Side-chain recognition between a minibinder and Sjögren's syndrome/scleroderma autoantigen 1

Target, Sjögren's syndrome/scleroderma autoantigen 1 from the TACK group of archaea (possibly a single domain): MTKDTKTIKEMADLLRQGATLTKHSCPACSSPLFKLRSGDLWCVNCQKRVIIVKEGEKEPEINQAPAFSSLESTLLEKIKAIEKQLAEETESEKLQRLGATLSTLLESLEKTQKMNKAS

Starting minibinder, 78 residues: SAFERRATRIARRFMRVAAYLLEENPGDEDIERMLMRNFMNFIRLLEEELGNGVIEVDGARIGKHVIPMRIRRIPPHQ

The predicted pose of the binder on its target:
């Protein structure tokens, strides 16, 4: 059982107990924070209560972690894996399939990068 | 935007939790209503943060209800 699956089960338990989803992410791990019946904000991933400081008004949002978009990073990782396979593969049919896959991933990456820059 | 990315990340995690609950409790209308209410409250909180914006979320399903999965900010109606 993966850590992610265990976390999903715990979040489900919280919801059944009356917790509600909030608009906040945990400052340490970015996991969604749940508001317990007590009013406390809870991070299931960290297993800790979280206090949101409201008076600084704006969070330090400036440092856009958008360069670490999970989709963009995933696509880059898959592209790298395909490059490695291409270097090792010698059968022409498999090379053709790997090339097609790479082309699709590159197109998806381009679209993802445009979305990250747009607007 | 950072707002849209945060909101989408939270929504996607919630939808995974919702799918888990619905698979474990097929046809349970109380769970479906709880999940829908919880998600709609989340959307309300996002709209409050925007002030004068409207939230459009691209497609998701909770039981027989379809709820968008991607969160986008829409300017107020002119």
């Amino acid at each position: 059982m993966t850590k992610d699956t265990k976390t999903i089960k715990e979040m489900a338990d919280l919801l059944r107990q009356g917790a509600t989803l909030t608009k906040h992410s945990c400052p340490a791990c970015s996991s969604p924070l749940f508001k317990l019946r007590s009013g406390d904000l809870w991070c299931v991933n960290c297993q800790k209560r979280v206090i949101i400081v409201k008076e600084g008004e704006k969070e330090p949002e400036i440092n856009q972690a958008p360069a670490f978009s999970s989709l963009e990073s995933t696509l880059l990782e898959k592209i790298k894996a395909i490059e490695k396979q291409l270097a090792e593969e010698t059968e022409s049919e498999k090379l053709q399939r790997l090339g097609a896959t790479l082309s699709t991933l590159l197109e998806s990456l381009e679209k993802t990068q445009k979305m990250n820059k747009a607007s | 935007s950072a707002f849209e990315r945060r909101a989408t990340r939270i929504a996607r995690r919630f939808m995974r939790v919702a799918a888990y609950l619905l698979e474990e409790n097929p046809g349970d209308e109380d769970i479906e209503r709880m999940l829908m209410r919880n998600f709609m409250n989340f959307i309300r909180l996002l709209e409050e943060e925007l002030g004068n914006g409207v939230i459009e979320v691209d497609g998701a399903r909770i039981g027989k209800h379809v709820i968008p999965m991607r969160i986008r900010r829409i300017p107020p109606h002119q």

The starting design lay against a helix of the target and the neighboring loops. From the binder's first helix, Ile10, Phe14, Val17, Tyr20 and Leu21 covered a largely nonpolar surface that included target Ile8, Met11, Ala12, Leu15, Leu21 and Pro32. The second helix added Met34, Asn38, Phe42 and Leu45. Salt bridges joined binder Arg13 and Arg16 to target Asp4, and binder Glu49 to target Lys23.

All structures were predicted, and each effect came from comparing computed interfaces, not from measurement. Each variant was made from the current lead, the best design up to that point, and all mutations were in the binder.

1. With Arg13 to Ser and Asn38 to Trp, predicted binding deteriorated sharply versus the starting design. Arg13 had paired with target Asp4 and lain against Ile8, Met11 and Pro32, while Asn38 had hydrogen-bonded to the target backbone at Ala19 and Leu21. A bulky indole may have fitted poorly where a small amide met the backbone, but the variant could not be placed reliably and the two effects could not be separated.

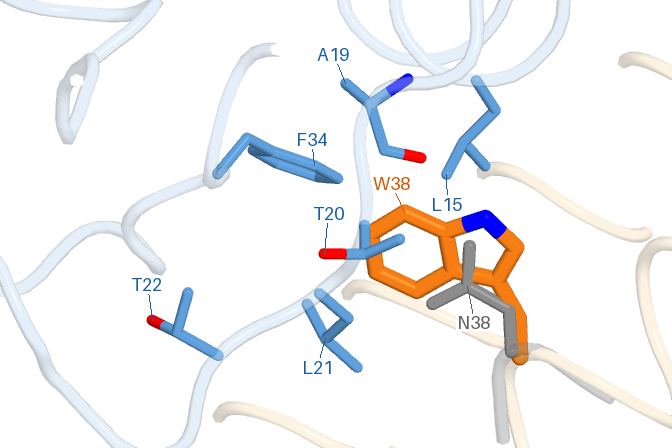
Asn38 to Trp, overlaid on the earlier pose, with the old side chain gray, the new one orange, and target residues including Ala19, Thr20 and Leu21 blue. Throughout, dashed lines are the polar contacts of just the one model drawn; the description keeps to bonds found in a majority of the models.

2. Leu35 to Lys with Glu49 to Asn was modelled as a probable impairment, and a large one. In the second helix, Leu35 had only grazed target Leu15, whereas Glu49 had formed a salt bridge with target Lys23. No dependable complex emerged. Removing the negative charge or setting a lysine beside a nonpolar patch could each have contributed.

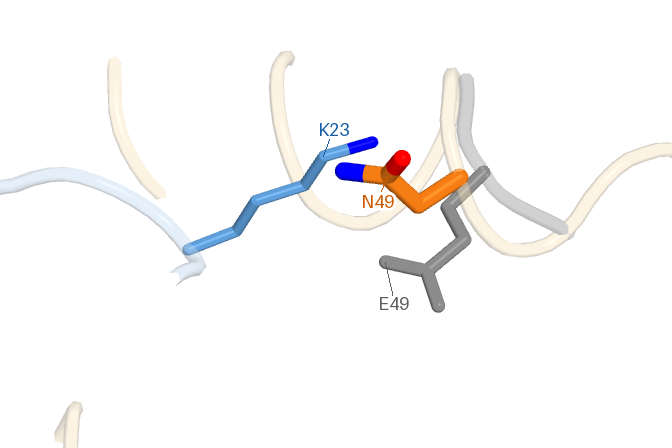
Glu49 to Asn, overlaid on the earlier pose beside target Lys23.

3. Phe42 to Glu was predicted to bind far more weakly than the current lead. The ring had reached from the second helix across target Leu21, Thr22 and Lys23, and without it the binder's position became uncertain. Although glutamate might in principle pair with Lys23, this loop appeared to need a broad nonpolar surface against it.

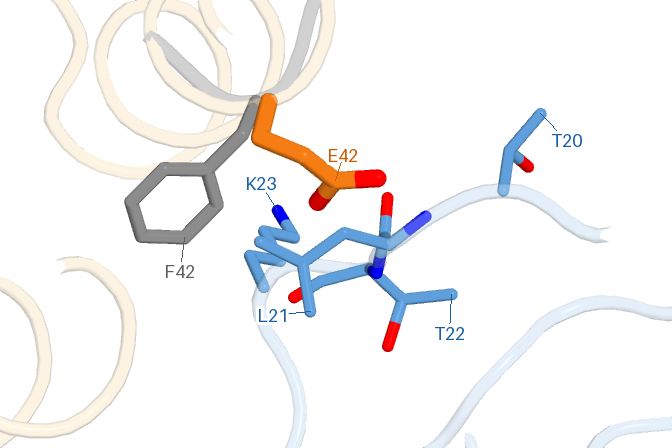
Phe42 to Glu, overlaid on the earlier pose beside target Thr20 through Lys23.

4. Lys64 to Pro, when placed in the current lead, seemed inconsequential for predicted binding. Neither residue at this loop position made lasting contact with the target, which may explain why losing a charge and restricting the backbone mattered so little. The starting design remained the lead.

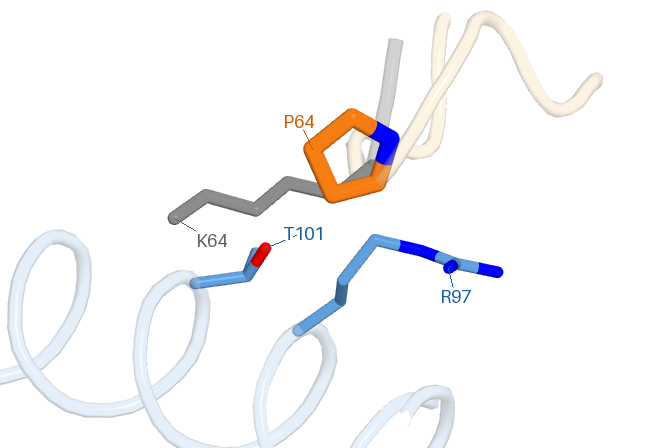
Lys64 to Pro, with target Arg97 and Thr101.

5. With Leu21 to Ile and Glu49 to Tyr, computed binding deteriorated greatly. Binder Leu21 had rested on Ala12, Leu15 and Arg16 of the target helix, and Glu49 had paired with target Lys23. Isoleucine branches closer to the backbone than leucine, and tyrosine cannot supply a salt bridge. Either change might have been costly, but there was no trustworthy structure in which to check.

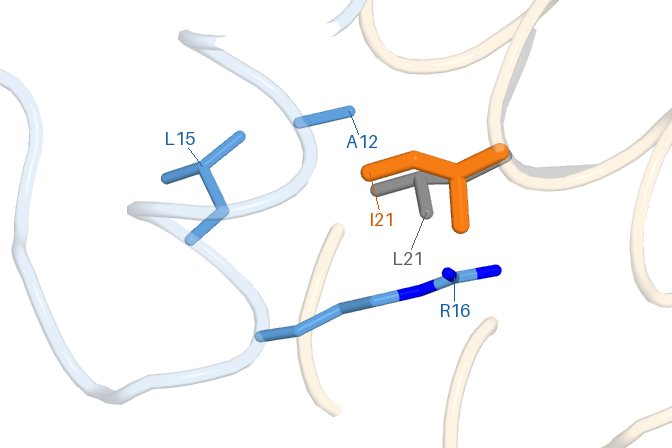
Binder Leu21 to Ile, with target Ala12, Leu15 and Arg16.

6. Val54 to Ile with His65 to Asp was a probable wash in the prediction. Position 54 lay in the binder's first strand and position 65 in a loop, and neither engaged the target consistently before or after mutation. The binder shifted without evident gain, and the pair was not kept.

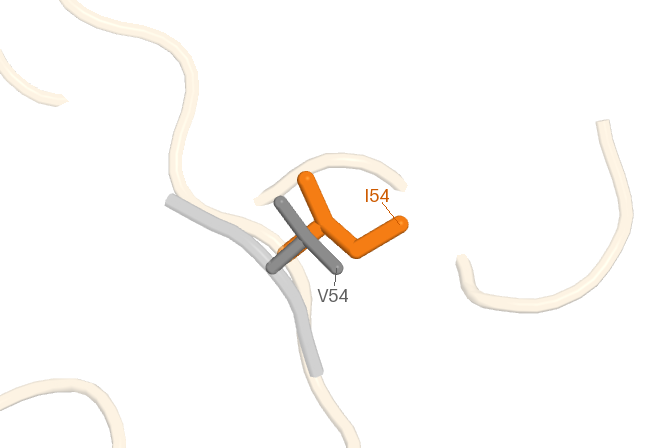
Val54 to Ile, with no target residue near enough to draw.

7. Pro68 to Ile was computed to be about equivalent to the current lead. Isoleucine generally suits a strand better than proline, but in this complex neither residue, in the binder's second strand, had a steady partner on the target. The lead was unchanged.

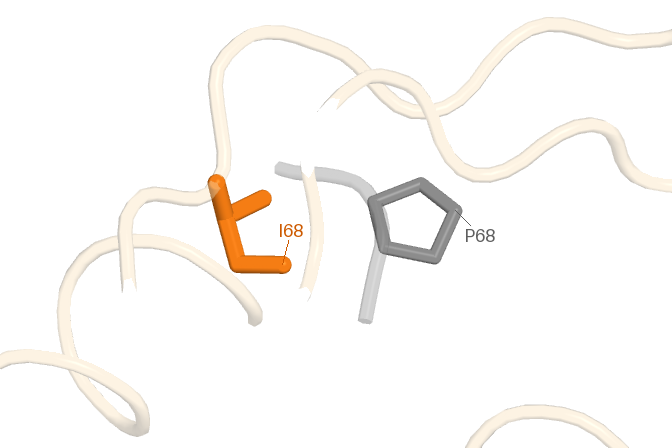
Pro68 to Ile, with no target residue within drawing range.

8. Ile10 to Asp appeared highly unfavorable to predicted binding. Ile10 had projected from the first helix to sit among target Leu21, Lys23 and Pro32, and the variant found no well-defined placement. Burying a carboxylate costs it its surrounding water, and the nearby lysine presumably could not repay both that cost and the lost hydrophobic contact.

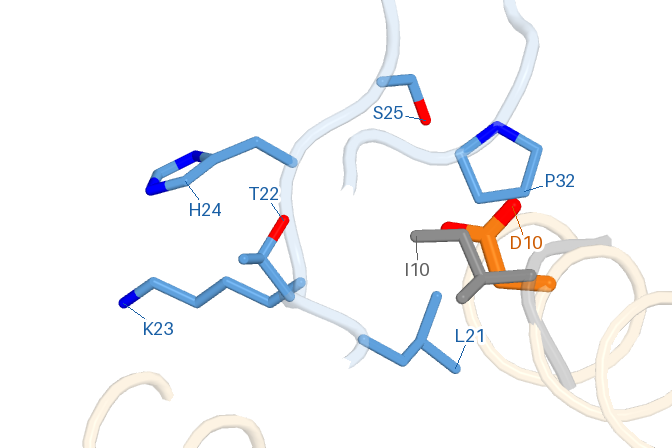
Ile10 to Asp, with target Leu21 through Ser25 and Pro32.

9. With Asn41 to Met, modelled binding held steady. Asn41, in the second helix, had only brushed target Leu21, while methionine lay against target Phe68. Meanwhile binder Asn38 lost its hydrogen bond to the backbone of target Ala19. The gain and loss may have offset each other, and the mutation was not retained.

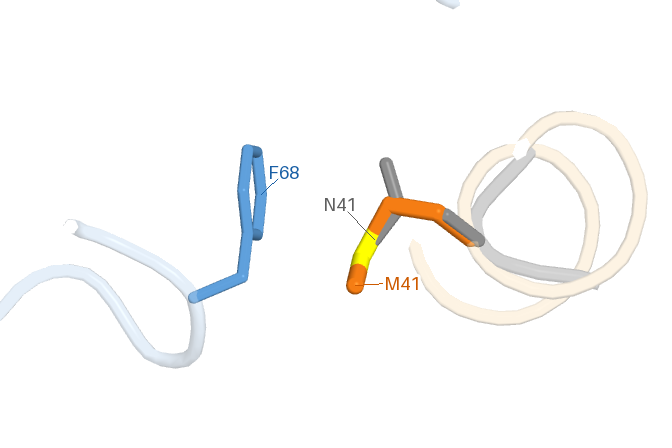
Asn41 to Met, with target Phe68.

10. Val17 to Leu with Ile31 to Asp was predicted to be an impairment. Val17 had fitted against target Ile8, Met11 and Ala12; leucine gave up Ile8 and extended to Leu15 and Phe34. Asp31, replacing a residue with no stable contact, formed a salt bridge with target Arg16, as did binder Glu24. However, binder Phe14 parted from target Leu15, binder Arg16 from target Ile8, and binder Asn38 from the backbone of target Ala19. The new charge pairs apparently did not compensate for the disturbed fit, though neither mutation was tested alone.

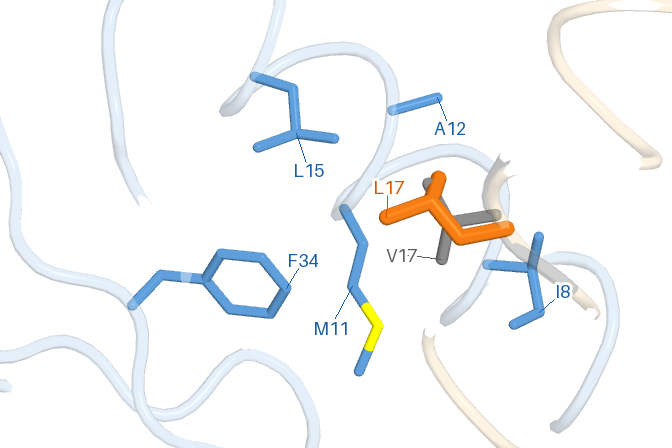
Val17 to Leu, with target Ile8, Met11, Ala12, Leu15 and Phe34.

11. Leu35 to Ala was roughly equivalent to the current lead in computed binding. The glancing contact with target Leu15 disappeared, as did the contact between binder Phe42 and target Thr22. The leucine thus seemed to contribute little, suggesting that its removal alone did not explain variant 2. Alanine was not carried forward.

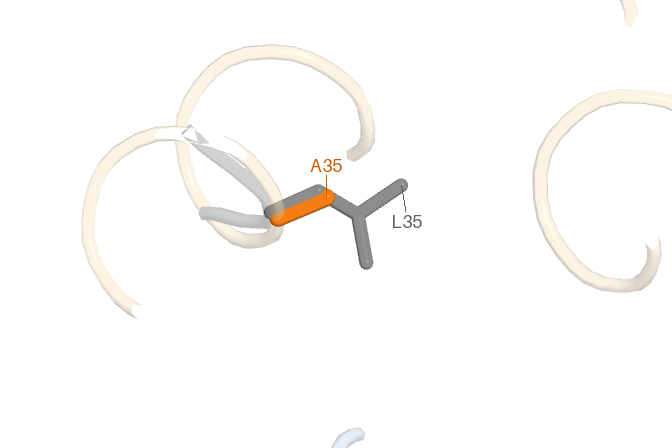
Leu35 to Ala, with no target residue close enough to show.

12. Arg16 to Trp with Phe42 to Lys seemed strongly unfavorable to modelled binding. Binder Arg16 had bridged to target Asp4 and touched Ile8, and Phe42 had covered target Leu21 through Lys23. The variant had no credible binding pose. Lysine at position 42 would bring a like charge toward target Lys23 in place of the ring, although the lost arginine may also have mattered.

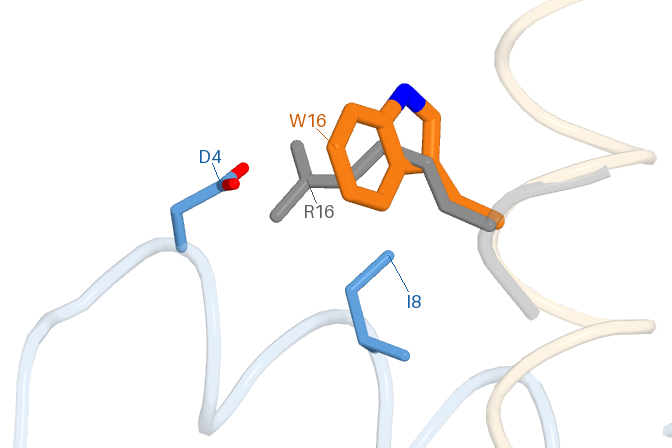
Binder Arg16 to Trp, overlaid on the earlier pose beside target Asp4 and Ile8.

13. With Phe42 to Leu and Glu49 to Arg, expected binding fell far below that of the current lead. Both original residues had contacted target Lys23, and the new contacts could not be assigned with confidence. Leucine remained nonpolar but lacked the flat ring, while arginine reversed the charge facing the lysine. Poorer packing, repulsion or both were plausible causes.

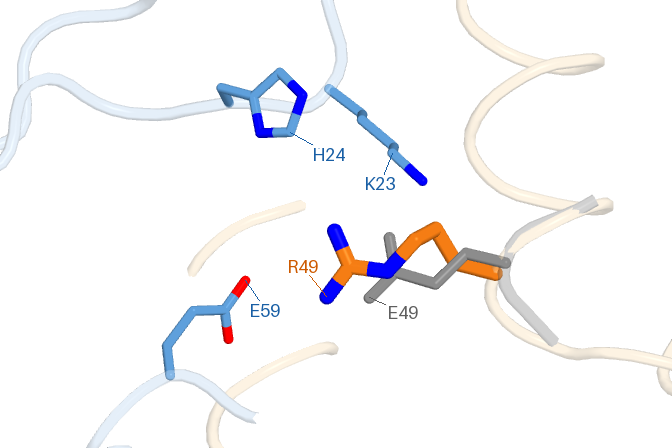
Glu49 to Arg, overlaid on the earlier pose with target Lys23, His24 and Glu59.

14. Arg13 to Thr with Lys64 to Pro was modelled as a probable improvement. Threonine kept the contacts with target Met11 and Pro32 but gave up Ile8 and the Asp4 salt bridge, and the binder shifted. Position 64 still had no steady contact. Since Pro64 alone had been neutral in variant 4, the gain pointed to Thr13, perhaps helped by the proline. Its methyl group, absent from the serine of variant 1, may have suited this nonpolar patch. Both mutations entered the current lead.

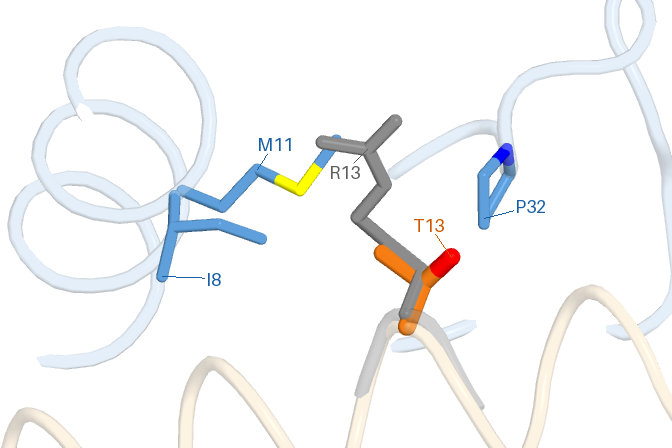
Arg13 to Thr, with target Ile8, Met11 and Pro32.

15. Phe42 to Gln with Leu45 to Trp was predicted to bind much more weakly than the new lead. Tryptophan lay against target Lys23 as leucine had, but glutamine kept only a faint contact with target Leu21 where the ring had spanned Leu21 through Lys23. The binder moved, and its Phe14 lost target Leu15. This again suggested a need for the ring at position 42, without excluding a cost from Trp45.

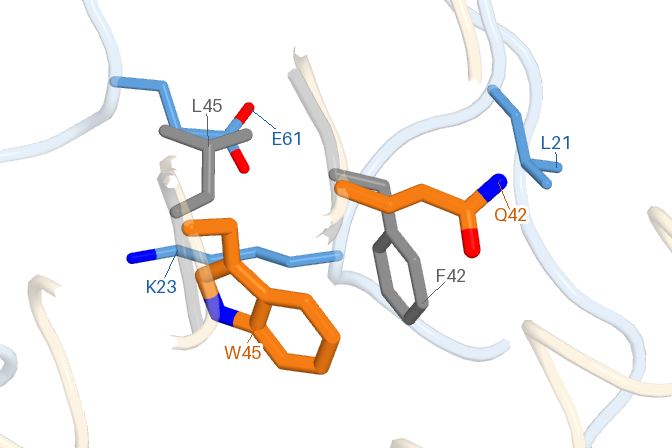
Leu45 to Trp and Phe42 to Gln, with target Leu21, Lys23 and Glu61.

16. Arg9 to Gln with Ile10 to Tyr appeared very unfavorable to computed binding. In the current lead, Arg9 had hydrogen-bonded to the backbone of target Ser30; glutamine made no lasting contact. Tyrosine kept target Lys23 and Pro32 and formed hydrogen bonds with His24 and Ser25, but left Leu21. The pose shifted, and binder Arg6 lost its bond to the backbone of target Lys23. The added hydrogen bonds seemed a poor exchange for the original fit.

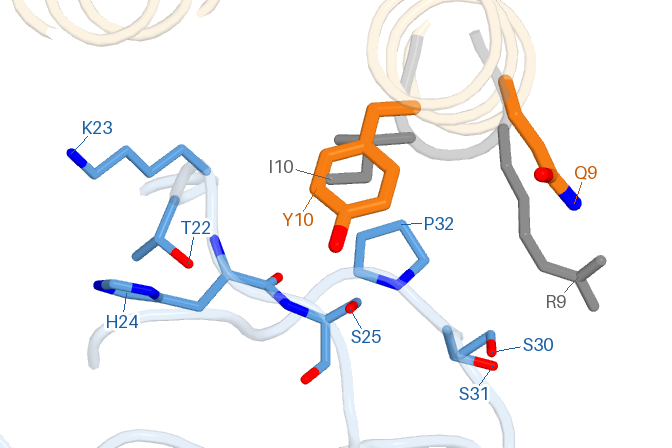
Ile10 to Tyr and Arg9 to Gln, with target residues including Lys23, His24, Ser25, Ser30 and Pro32.

17. With Glu47 to Met and Gly51 to Arg, predicted binding improved over the current lead. Both positions lay late in the second helix, and neither had steady target contacts before or after, so their contacts did not explain the result. The binder did adopt a different pose. An indirect effect on its conformation was possible, since arginine favors a helix more than glycine does. Both mutations were carried forward.

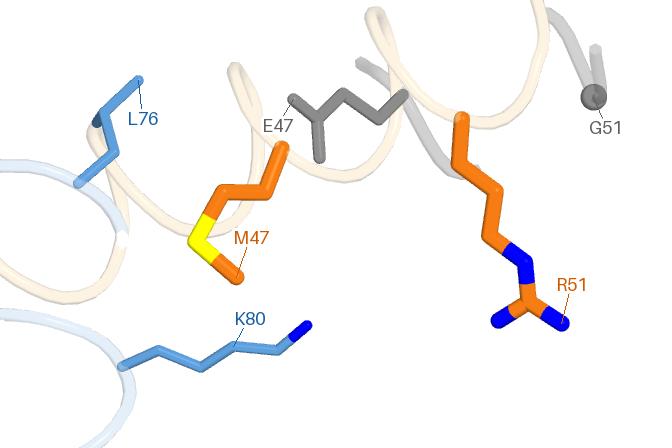
Glu47 to Met and Gly51 to Arg, with target Leu76 and Lys80.

18. Pro68 to Ile, now made in this lead, was computed to be a probable improvement. Proline had lightly touched target Pro27, Ile51 and Val53, whereas isoleucine settled against Ile51, Val53, Glu59, Pro60 and Ile62. As the pose adjusted, binder Arg61 gained a salt bridge with target Glu59 and contact with Ile62, and binder Val66 reached target Ala65. The same mutation had been neutral in variant 7, probably because this strand position then had no target surface to cover. This time it was kept.

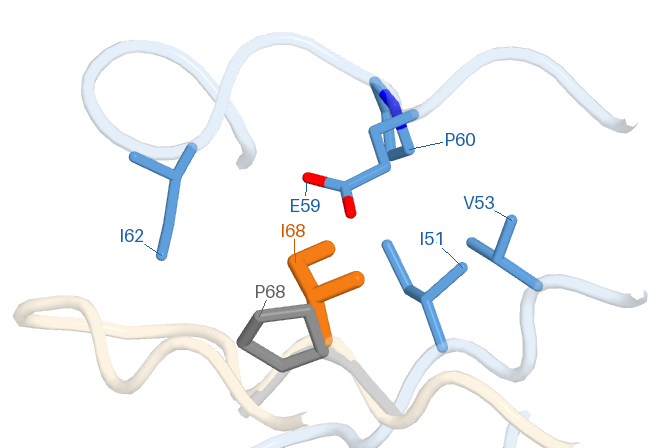
Pro68 to Ile, with target Ile51, Val53, Glu59, Pro60 and Ile62.

The best design was variant 18, which combined Arg13 to Thr, Glu47 to Met, Gly51 to Arg, Lys64 to Pro and Pro68 to Ile. It was predicted to bind far better than the starting design, through a confidently modelled interface.

Final sequence: SAFERRATRIARTFMRVAAYLLEENPGDEDIERMLMRNFMNFIRLLMEELRNGVIEVDGARIGPHVIIMRIRRIPPHQ

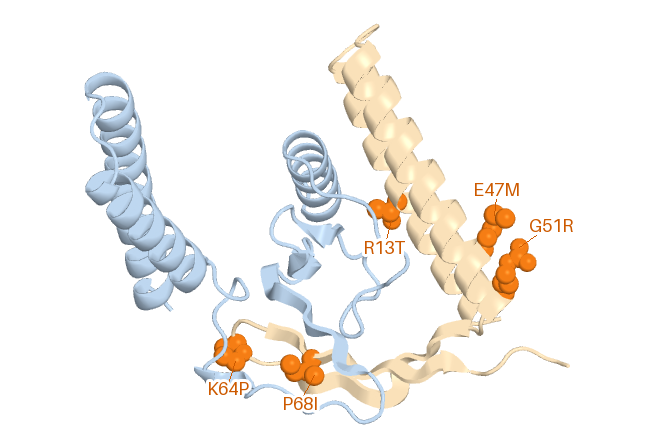
The whole final complex, with the target pale blue, the binder pale orange, and side chains that differ from the start as orange spheres.

The predictions favored a binder that engaged two regions of this target. At the target helix and adjoining loops, they favored nonpolar surface from binder Ile10, Phe14, Val17, Tyr20, Leu21, Met34, Phe42 and Leu45, with the clearest evidence for Ile10 and Phe42. A compact threonine served at position 13, where the salt bridge was dispensable. Around this core, binder Arg6 and Asn38 bonded to the target backbone, binder Arg16 paired with target Asp4, and binder Glu48 and Glu49 paired with target Lys23.

At the target strand running from Lys48 to Lys54, the favored design offered a strand of its own. Binder His65, Ile67, Met69 and Ile71 made backbone hydrogen bonds along target Arg49, Ile51, Val53 and the adjacent Glu55, while binder Val66, Ile67, Ile68, Met69 and Ile71 supplied hydrophobic side chains. Isoleucine at position 68 helped only in a pose that brought it against this surface.

The predictions disfavored acidic residues at binder positions 10 and 42. Every variant that replaced Phe42 or Glu49 fared far worse, although Glu49 was never mutated alone, and new polar bonds did not rescue variants that disturbed existing contacts. Overall, the predictions favored preserving the close nonpolar fit of the helices, keeping an aromatic ring and negative charge beside target Lys23, and laying a hydrophobic strand along the target's own.